Scientist: The target is a peptidase A2 domain-containing protein from a Candidatus Woesearchaeota archaeon.

Target sequence: MDLDYSKKEPIVFPYKHQDIYVKGKLEKVLRPMALVGVKKQNFKMNALIDTGSDRTISFLNPFGYQFGVGDTIEGEPDELRGLTGTEKAFPTHMDIWIGEHRLNVPIFWVTRPFKINEDYEMILGRKIIFDNFDVLFRQKEKKVYFYKI

Starting minibinder: MSEVTEEDIEEMLSIMRFLRFFIRKYKDDEALFKYFVNKFQEQLDMYREKMSPEMFEKFMERLRAQ

Colleague: The structures and binding changes are all computed, with no measurement to confirm them.

Scientist: Would a variant with F18V, F22M and K50E bind more weakly or more strongly than the starting design?

Colleague: Far more weakly, by prediction. On the binder's first helix, F18 lies against target F43, P62, F63 and Q66, whereas valine reaches only Q66 and F67. M22 trades target P62 for Q66, and position 50 stays marginal. Losing both rings probably leaves a hydrophobic patch poorly covered. The starting design remains the baseline.

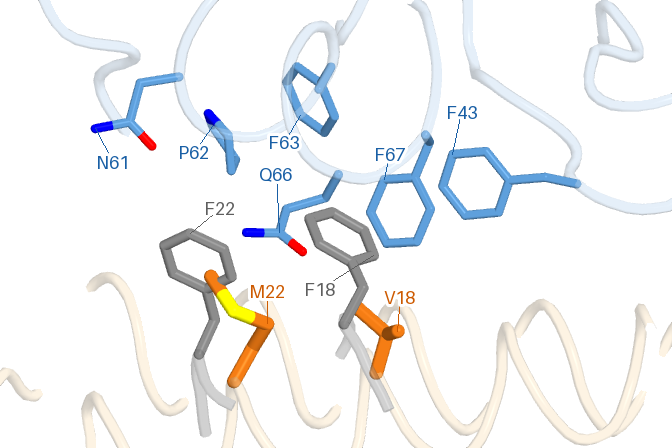
F18V and F22M near target F43, P62, F63 and Q66, with old side chains gray, new ones orange and target residues blue. Each close-up shows one of several predicted models, with close polar atoms joined by dashes; some don't hold up in repeat predictions, and the text doesn't count them.

Scientist: Do S14H, F18D and F22G make the binder less effective?

Colleague: Yes, much less in the prediction, and no reliable pose emerges. The substitutions remove the serine that hydrogen-bonds to target Q66 and both rings touching target P62. Aspartate's charge and glycine's flexibility plausibly suit this helical face poorly.

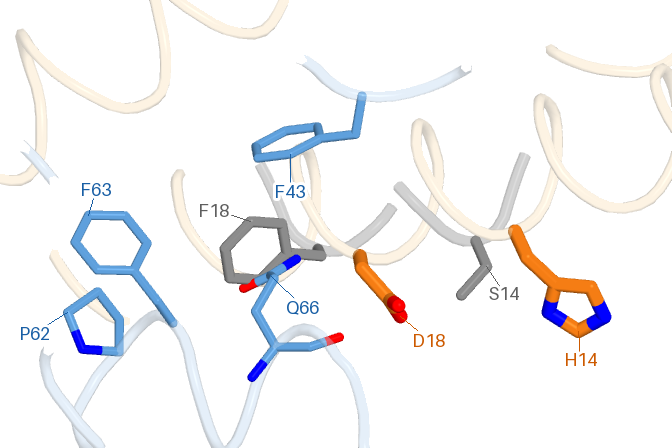
F18D and S14H beside target F43, P62, F63 and Q66.

Scientist: How is binding affected by K39I, Q43Y and Y47N, on the second helix?

Colleague: Very negatively, the modelling suggests, leaving the pose uncertain. In the baseline, these positions hydrogen-bond to the target's strand backbone at N42 and K44, and binder K39 forms a salt bridge with target E121. Replacing all three may dismantle that network.

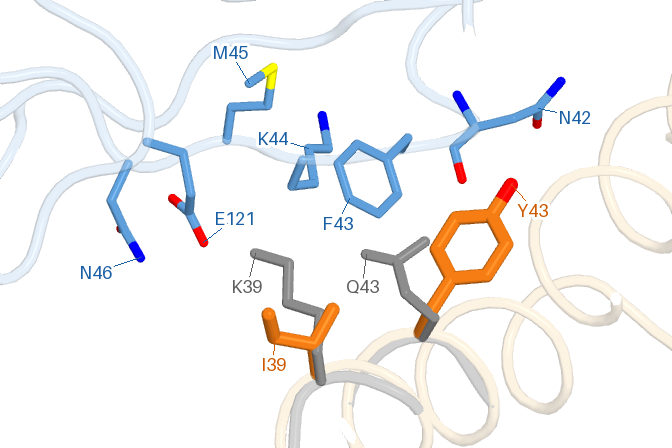
K39I and Q43Y laid onto the baseline pose, near target N42, F43, K44 and E121.

Scientist: Rank F18H, L32E and Y47V against the baseline.

Colleague: The baseline is predicted to bind far more strongly, and the variant has no dependable placement. Binder F18 and L32, which rests on target F114, become polar, perhaps a poor match for aromatic neighbours. Valine also lacks the hydroxyl that lets Y47 bond to target N42.

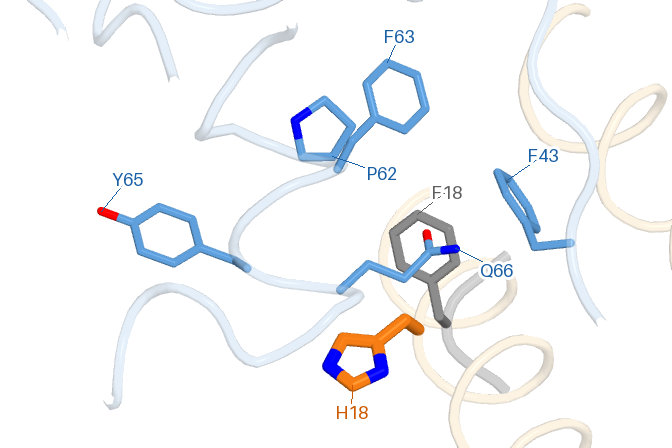
F18H beside target F43, P62, F63 and Q66.

Scientist: Would Y35L, K39T and Q43N bind more weakly or more strongly?

Colleague: Probably neither; they're computed as roughly equal, so the baseline stays. L35 leaves target F114 and I116 for D119 and Y120, still touching E121. T39 replaces the salt bridge with hydrogen bonds to target N46 and E121, while N43 keeps the bond to target K44's backbone. Binder E11 gains a salt bridge with target K39. The new contacts seem to offset the lost ones.

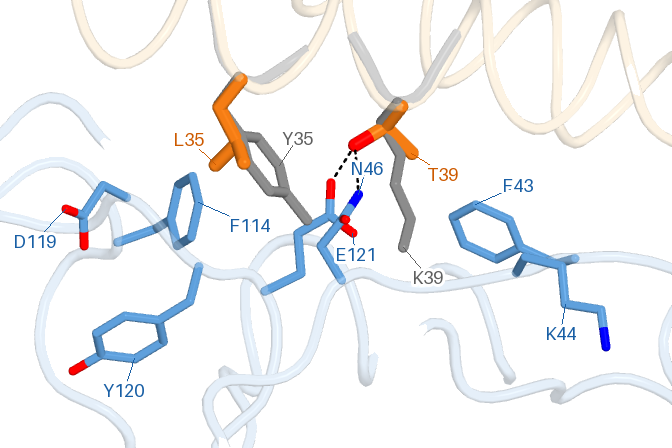
K39T and Y35L near target F43, N46, Y120 and E121, with the old binder laid onto the new pose.

Scientist: Do F18A, R24E and K27A reduce its effectiveness?

Colleague: Yes, sharply, and the prediction settles on no clear pose. Binder R24 and K27 have no stable target contacts, so I suspect the loss of F18's ring, though the charge changes could matter too.

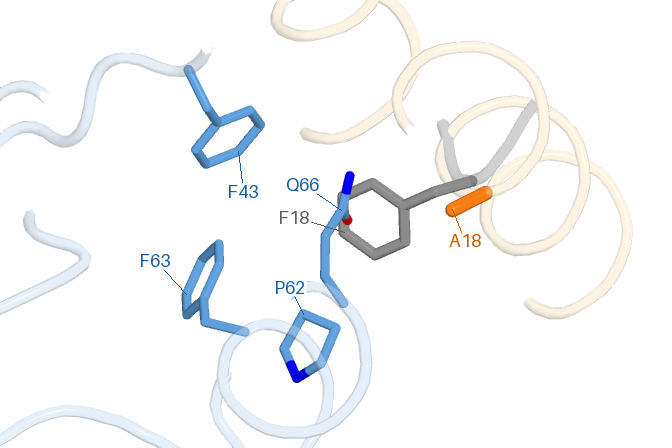
F18A facing target F43, P62, F63 and Q66.

Scientist: What do K39E, Q43L and Y47E do to binding?

Colleague: They're expected to weaken it greatly, with no trustworthy pose. Glutamate replaces the lysine paired with target E121, inviting repulsion. Leucine's side chain cannot hydrogen-bond to the target strand, and Y47's ring no longer covers target N42.

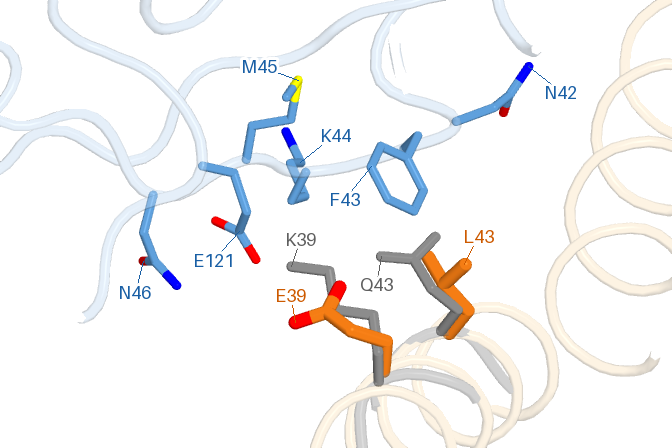
K39E and Q43L laid onto the baseline pose, near target N42, F43, K44 and E121.

Scientist: Which binds more strongly, the baseline or F18K, L19Y and Y35R?

Colleague: The baseline, by a wide predicted margin; the variant's placement is unresolved. Charged side chains replace the rings against target F43 and F114, which may be costly to bury. Tyrosine also adds bulk where binder L19 meets target F43.

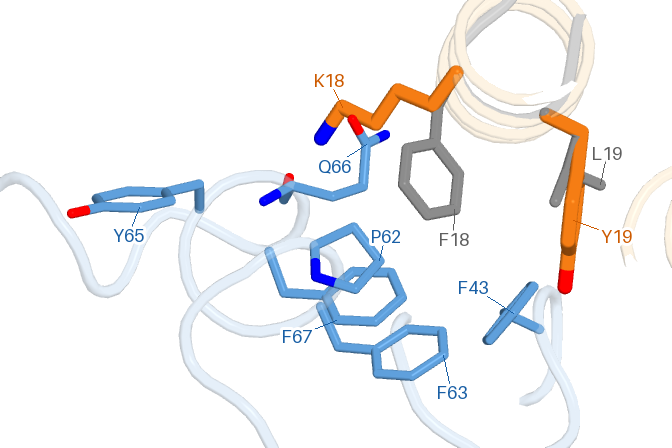
F18K and L19Y laid onto the baseline pose, near target F43, P62, F63 and Q66.

Scientist: Weaker or stronger with S14L, F18Y and A31I?

Colleague: Much weaker, most likely, with no convincing modelled pose. Leucine gives up serine's side-chain bond to target Q66, tyrosine adds a hydroxyl at the hydrophobic patch, and isoleucine enlarges a residue that grazes target I116. Crowding is possible, but the cause can't be isolated.

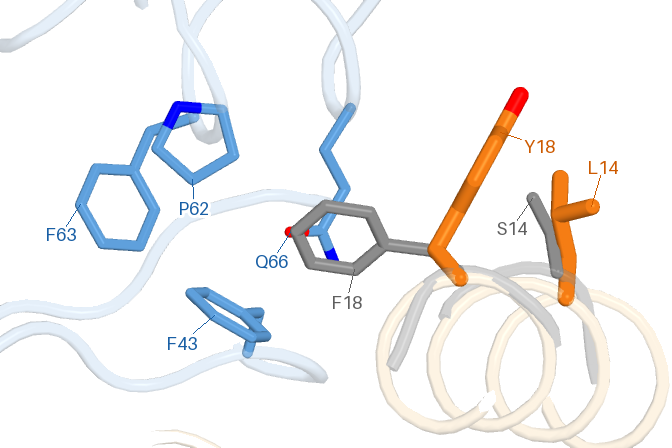
F18Y and S14L beside target F43, P62, F63 and Q66.

Scientist: Is the binder less effective with S14Y, L19F and F22Y?

Colleague: Yes, far less, as computed. Y14 touches target Q66 without serine's hydrogen bonds, F19 still meets target F43, and Y22 adds a bond to target N61. But the unchanged binder F18 loses target F43 and F63, suggesting that bulkier neighbours displace it.

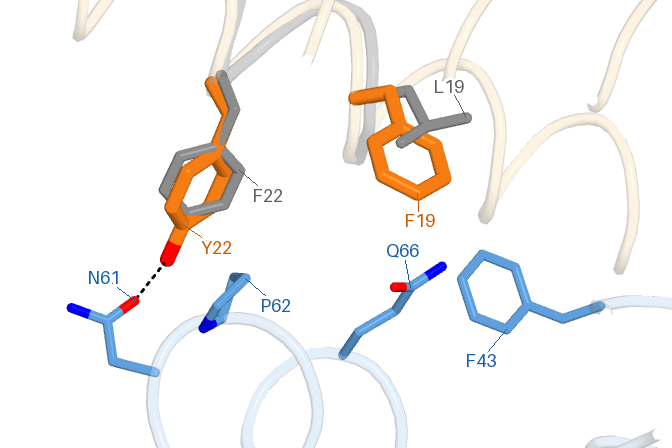
F22Y and L19F near target F43, N61, P62 and Q66.

Scientist: How does binding respond to F18M, F22H and Q43T?

Colleague: Positively, in the prediction, so this becomes the baseline. H22 keeps the contact with target P62, and binder K50 gains a hydrogen bond to target N42. Yet M18 retains only target Q66, and T43 gives up glutamine's bonds to the target backbone. The contacts don't readily explain the gain.

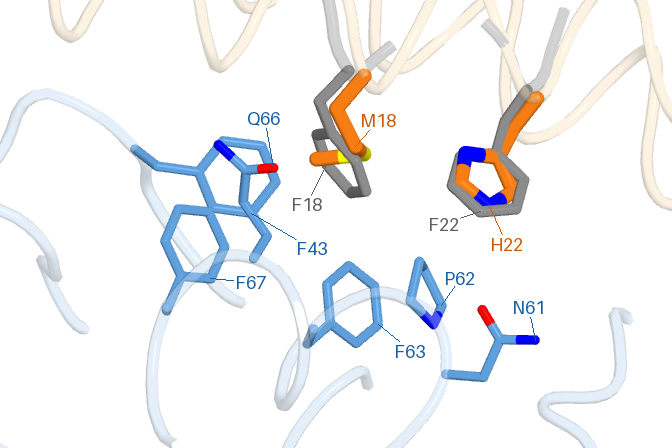
F18M and F22H near target F43, P62, F63 and Q66.

Scientist: Rank M18D, A31G and L32M against that new baseline.

Colleague: The baseline is predicted to bind more strongly. M32 extends from target F114 to K115 and I116, but G31 nearly loses alanine's contact with I116. D18 still meets target Q66, while binder S14's bond to it disappears. The added charge and a helix-loosening glycine may outweigh the wider packing.

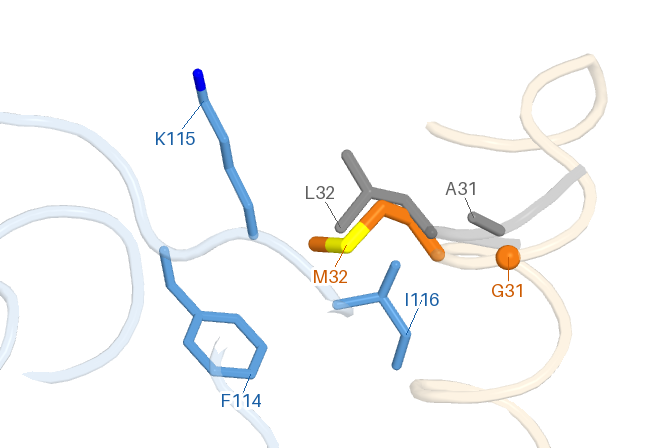
L32M and A31G beside target F114, K115 and I116.

Scientist: Would S14E, M18F and L32M bind more weakly or more strongly?

Colleague: More strongly, the modelling indicates, and all three carry into the baseline. The restored F18 spans target F43, P62, F63 and Q66, and M32 again reaches target F114, K115 and I116. E14 gives up the hydrogen bond to target Q66, while binder E11 gains one to target N42. Broader hydrophobic coverage is a plausible reason, though no single substitution can be credited.

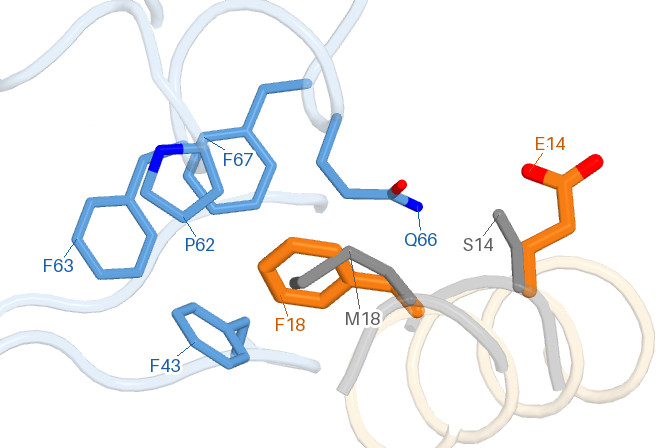
M18F and S14E near target F43, P62, F63 and Q66.

Scientist: Do F18H, Y35V and K50Q make it less effective?

Colleague: Yes, much less by computation, with no secure pose. Histidine makes position 18 more polar, and valine lacks the reach and hydroxyl with which Y35 covers target F114 and I116 and bonds to E121. The lysine bonded to target N42 goes too.

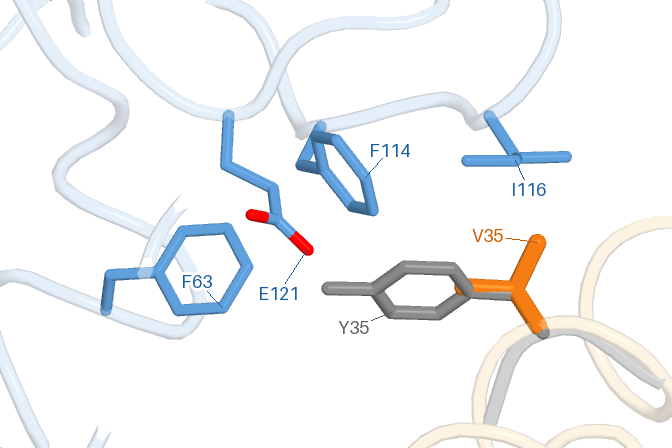
Y35V laid onto the baseline pose, near target F63, F114, I116 and E121.

Scientist: How is binding affected by E11Q, F18N and H22L?

Colleague: Very negatively, as modelled. Q11 keeps the bond to target N42 and adds one to target K40's backbone, but loses the salt bridge with target K39. N18 touches only target Q66, while L22 stays on P62. The lost charge pair and aromatic packing could both contribute.

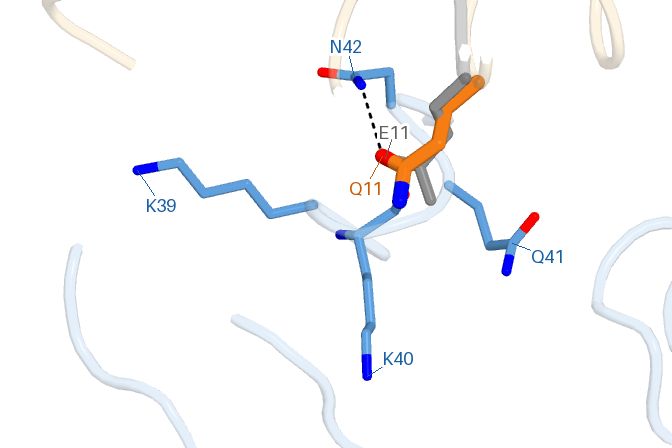
E11Q beside target K39, K40, Q41 and N42.

Scientist: Which ranks higher, the baseline or F18L, M32G and Y35W?

Colleague: The baseline, with far stronger predicted binding. L18 retains only target Q66, and G32 all but leaves the target's F114 to I116 stretch. W35 picks up target F63 but loses F114 and the hydrogen bond to E121. Both hydrophobic patches appear less well covered.

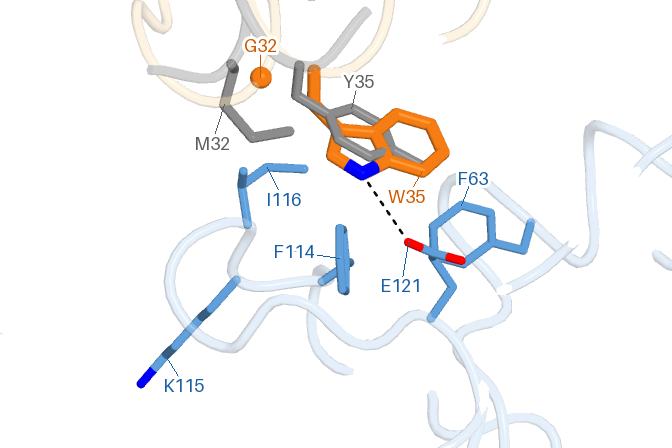
Y35W and M32G near target F63, F114, I116 and E121.

Scientist: Weaker or stronger with E14S, F18A and M32F?

Colleague: Far weaker, by prediction. S14 doesn't recover its bond to target Q66, and A18 only brushes that residue. F32 holds target F114 and I116 but misses K115. A ring there apparently can't make up for the other changes.

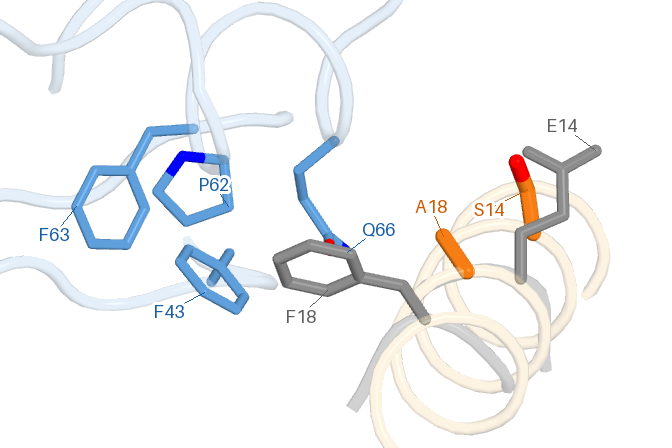
F18A and E14S near target F43, P62, F63 and Q66.

Scientist: Do D8M, F18L and M32Y lower its effectiveness?

Colleague: Yes, heavily, in the prediction. Position 8 stays peripheral, and Y32 bonds to target F114's backbone while touching I116. But L18 again reaches only target Q66, and binder E11 loses its bond to target N42, losses that may outweigh the gain.

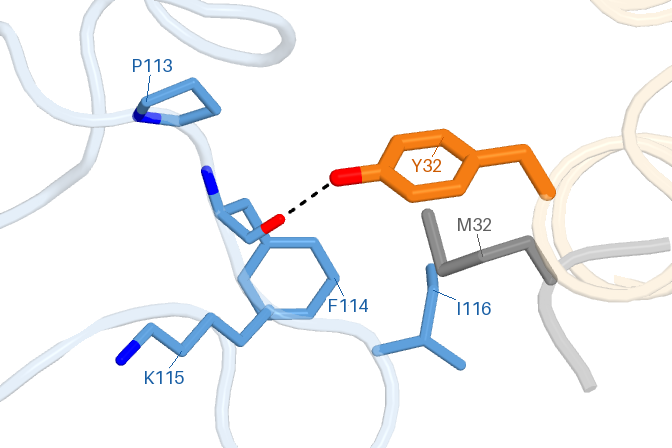
M32Y beside target F114, K115 and I116.

Scientist: What happens to binding with E14S, I15Q and K25S?

Colleague: It's predicted to fall steeply. Binder I15 rests on target N42 and F43, whereas glutamine bonds to Q66 instead. S14 and S25 lose only faint contacts. Binder F18 also loses target F63, and binder E11 and K50 lose their bonds to target N42, so isoleucine may help seat the helix.

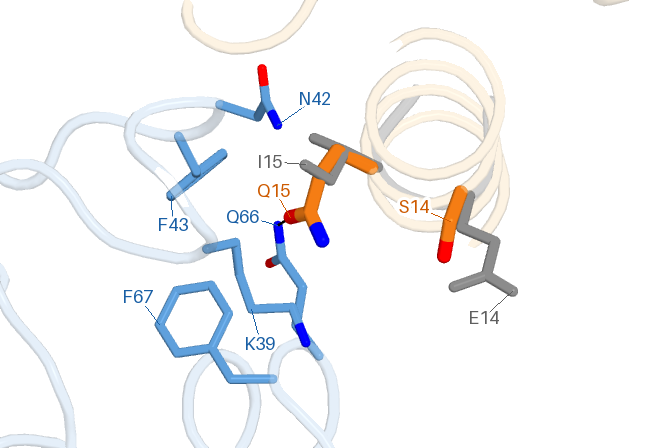
I15Q and E14S near target N42, F43 and Q66.

Scientist: Which design comes out best overall?

Colleague: The one carrying S14E, F22H, L32M and Q43T, which is predicted to bind better than the start, with a confidently modelled interface.

Final sequence: MSEVTEEDIEEMLEIMRFLRFHIRKYKDDEAMFKYFVNKFQETLDMYREKMSPEMFEKFMERLRAQ

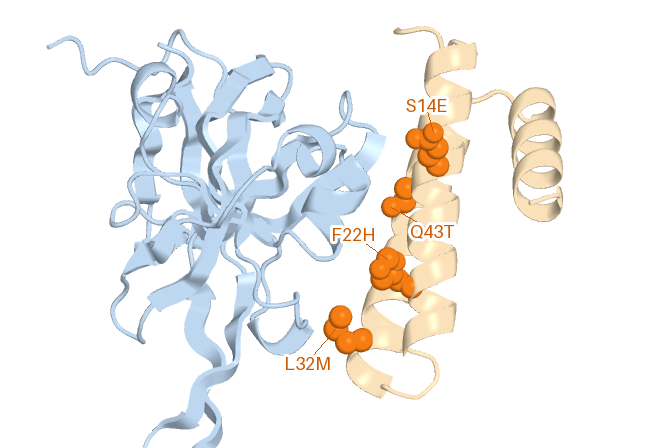
The final complex, with the target pale blue, the binder pale orange and side chains that differ from the start as orange spheres.

Scientist: So what does this target want from a binder?

Colleague: The predictions favor hydrophobic cover on two patches. At target F43, P62, F63 and Q66, phenylalanine at binder position 18 gives the broadest contact, supported by I15, L19 and H22, although methionine at 18 appears in one improved variant. At target F114 to I116, they favor binder M32 and Y35, whose hydroxyl also bonds to target E121.

Around those patches, they favor polar partners: binder K39 for target E121 and the K44 backbone, binder E7 and E11 for target K40 and K39 respectively, and binder E11, Y47 and K50 for target N42. The starting hydrogen bonds from binder positions 14 and 43 seem dispensable.

They argue against small or charged residues at binder position 18, several bulky additions around it, a polar residue at 15, glycine at 31 or 32, and an acid facing target E121. Since every variant combines substitutions, each of these preferences is an inference.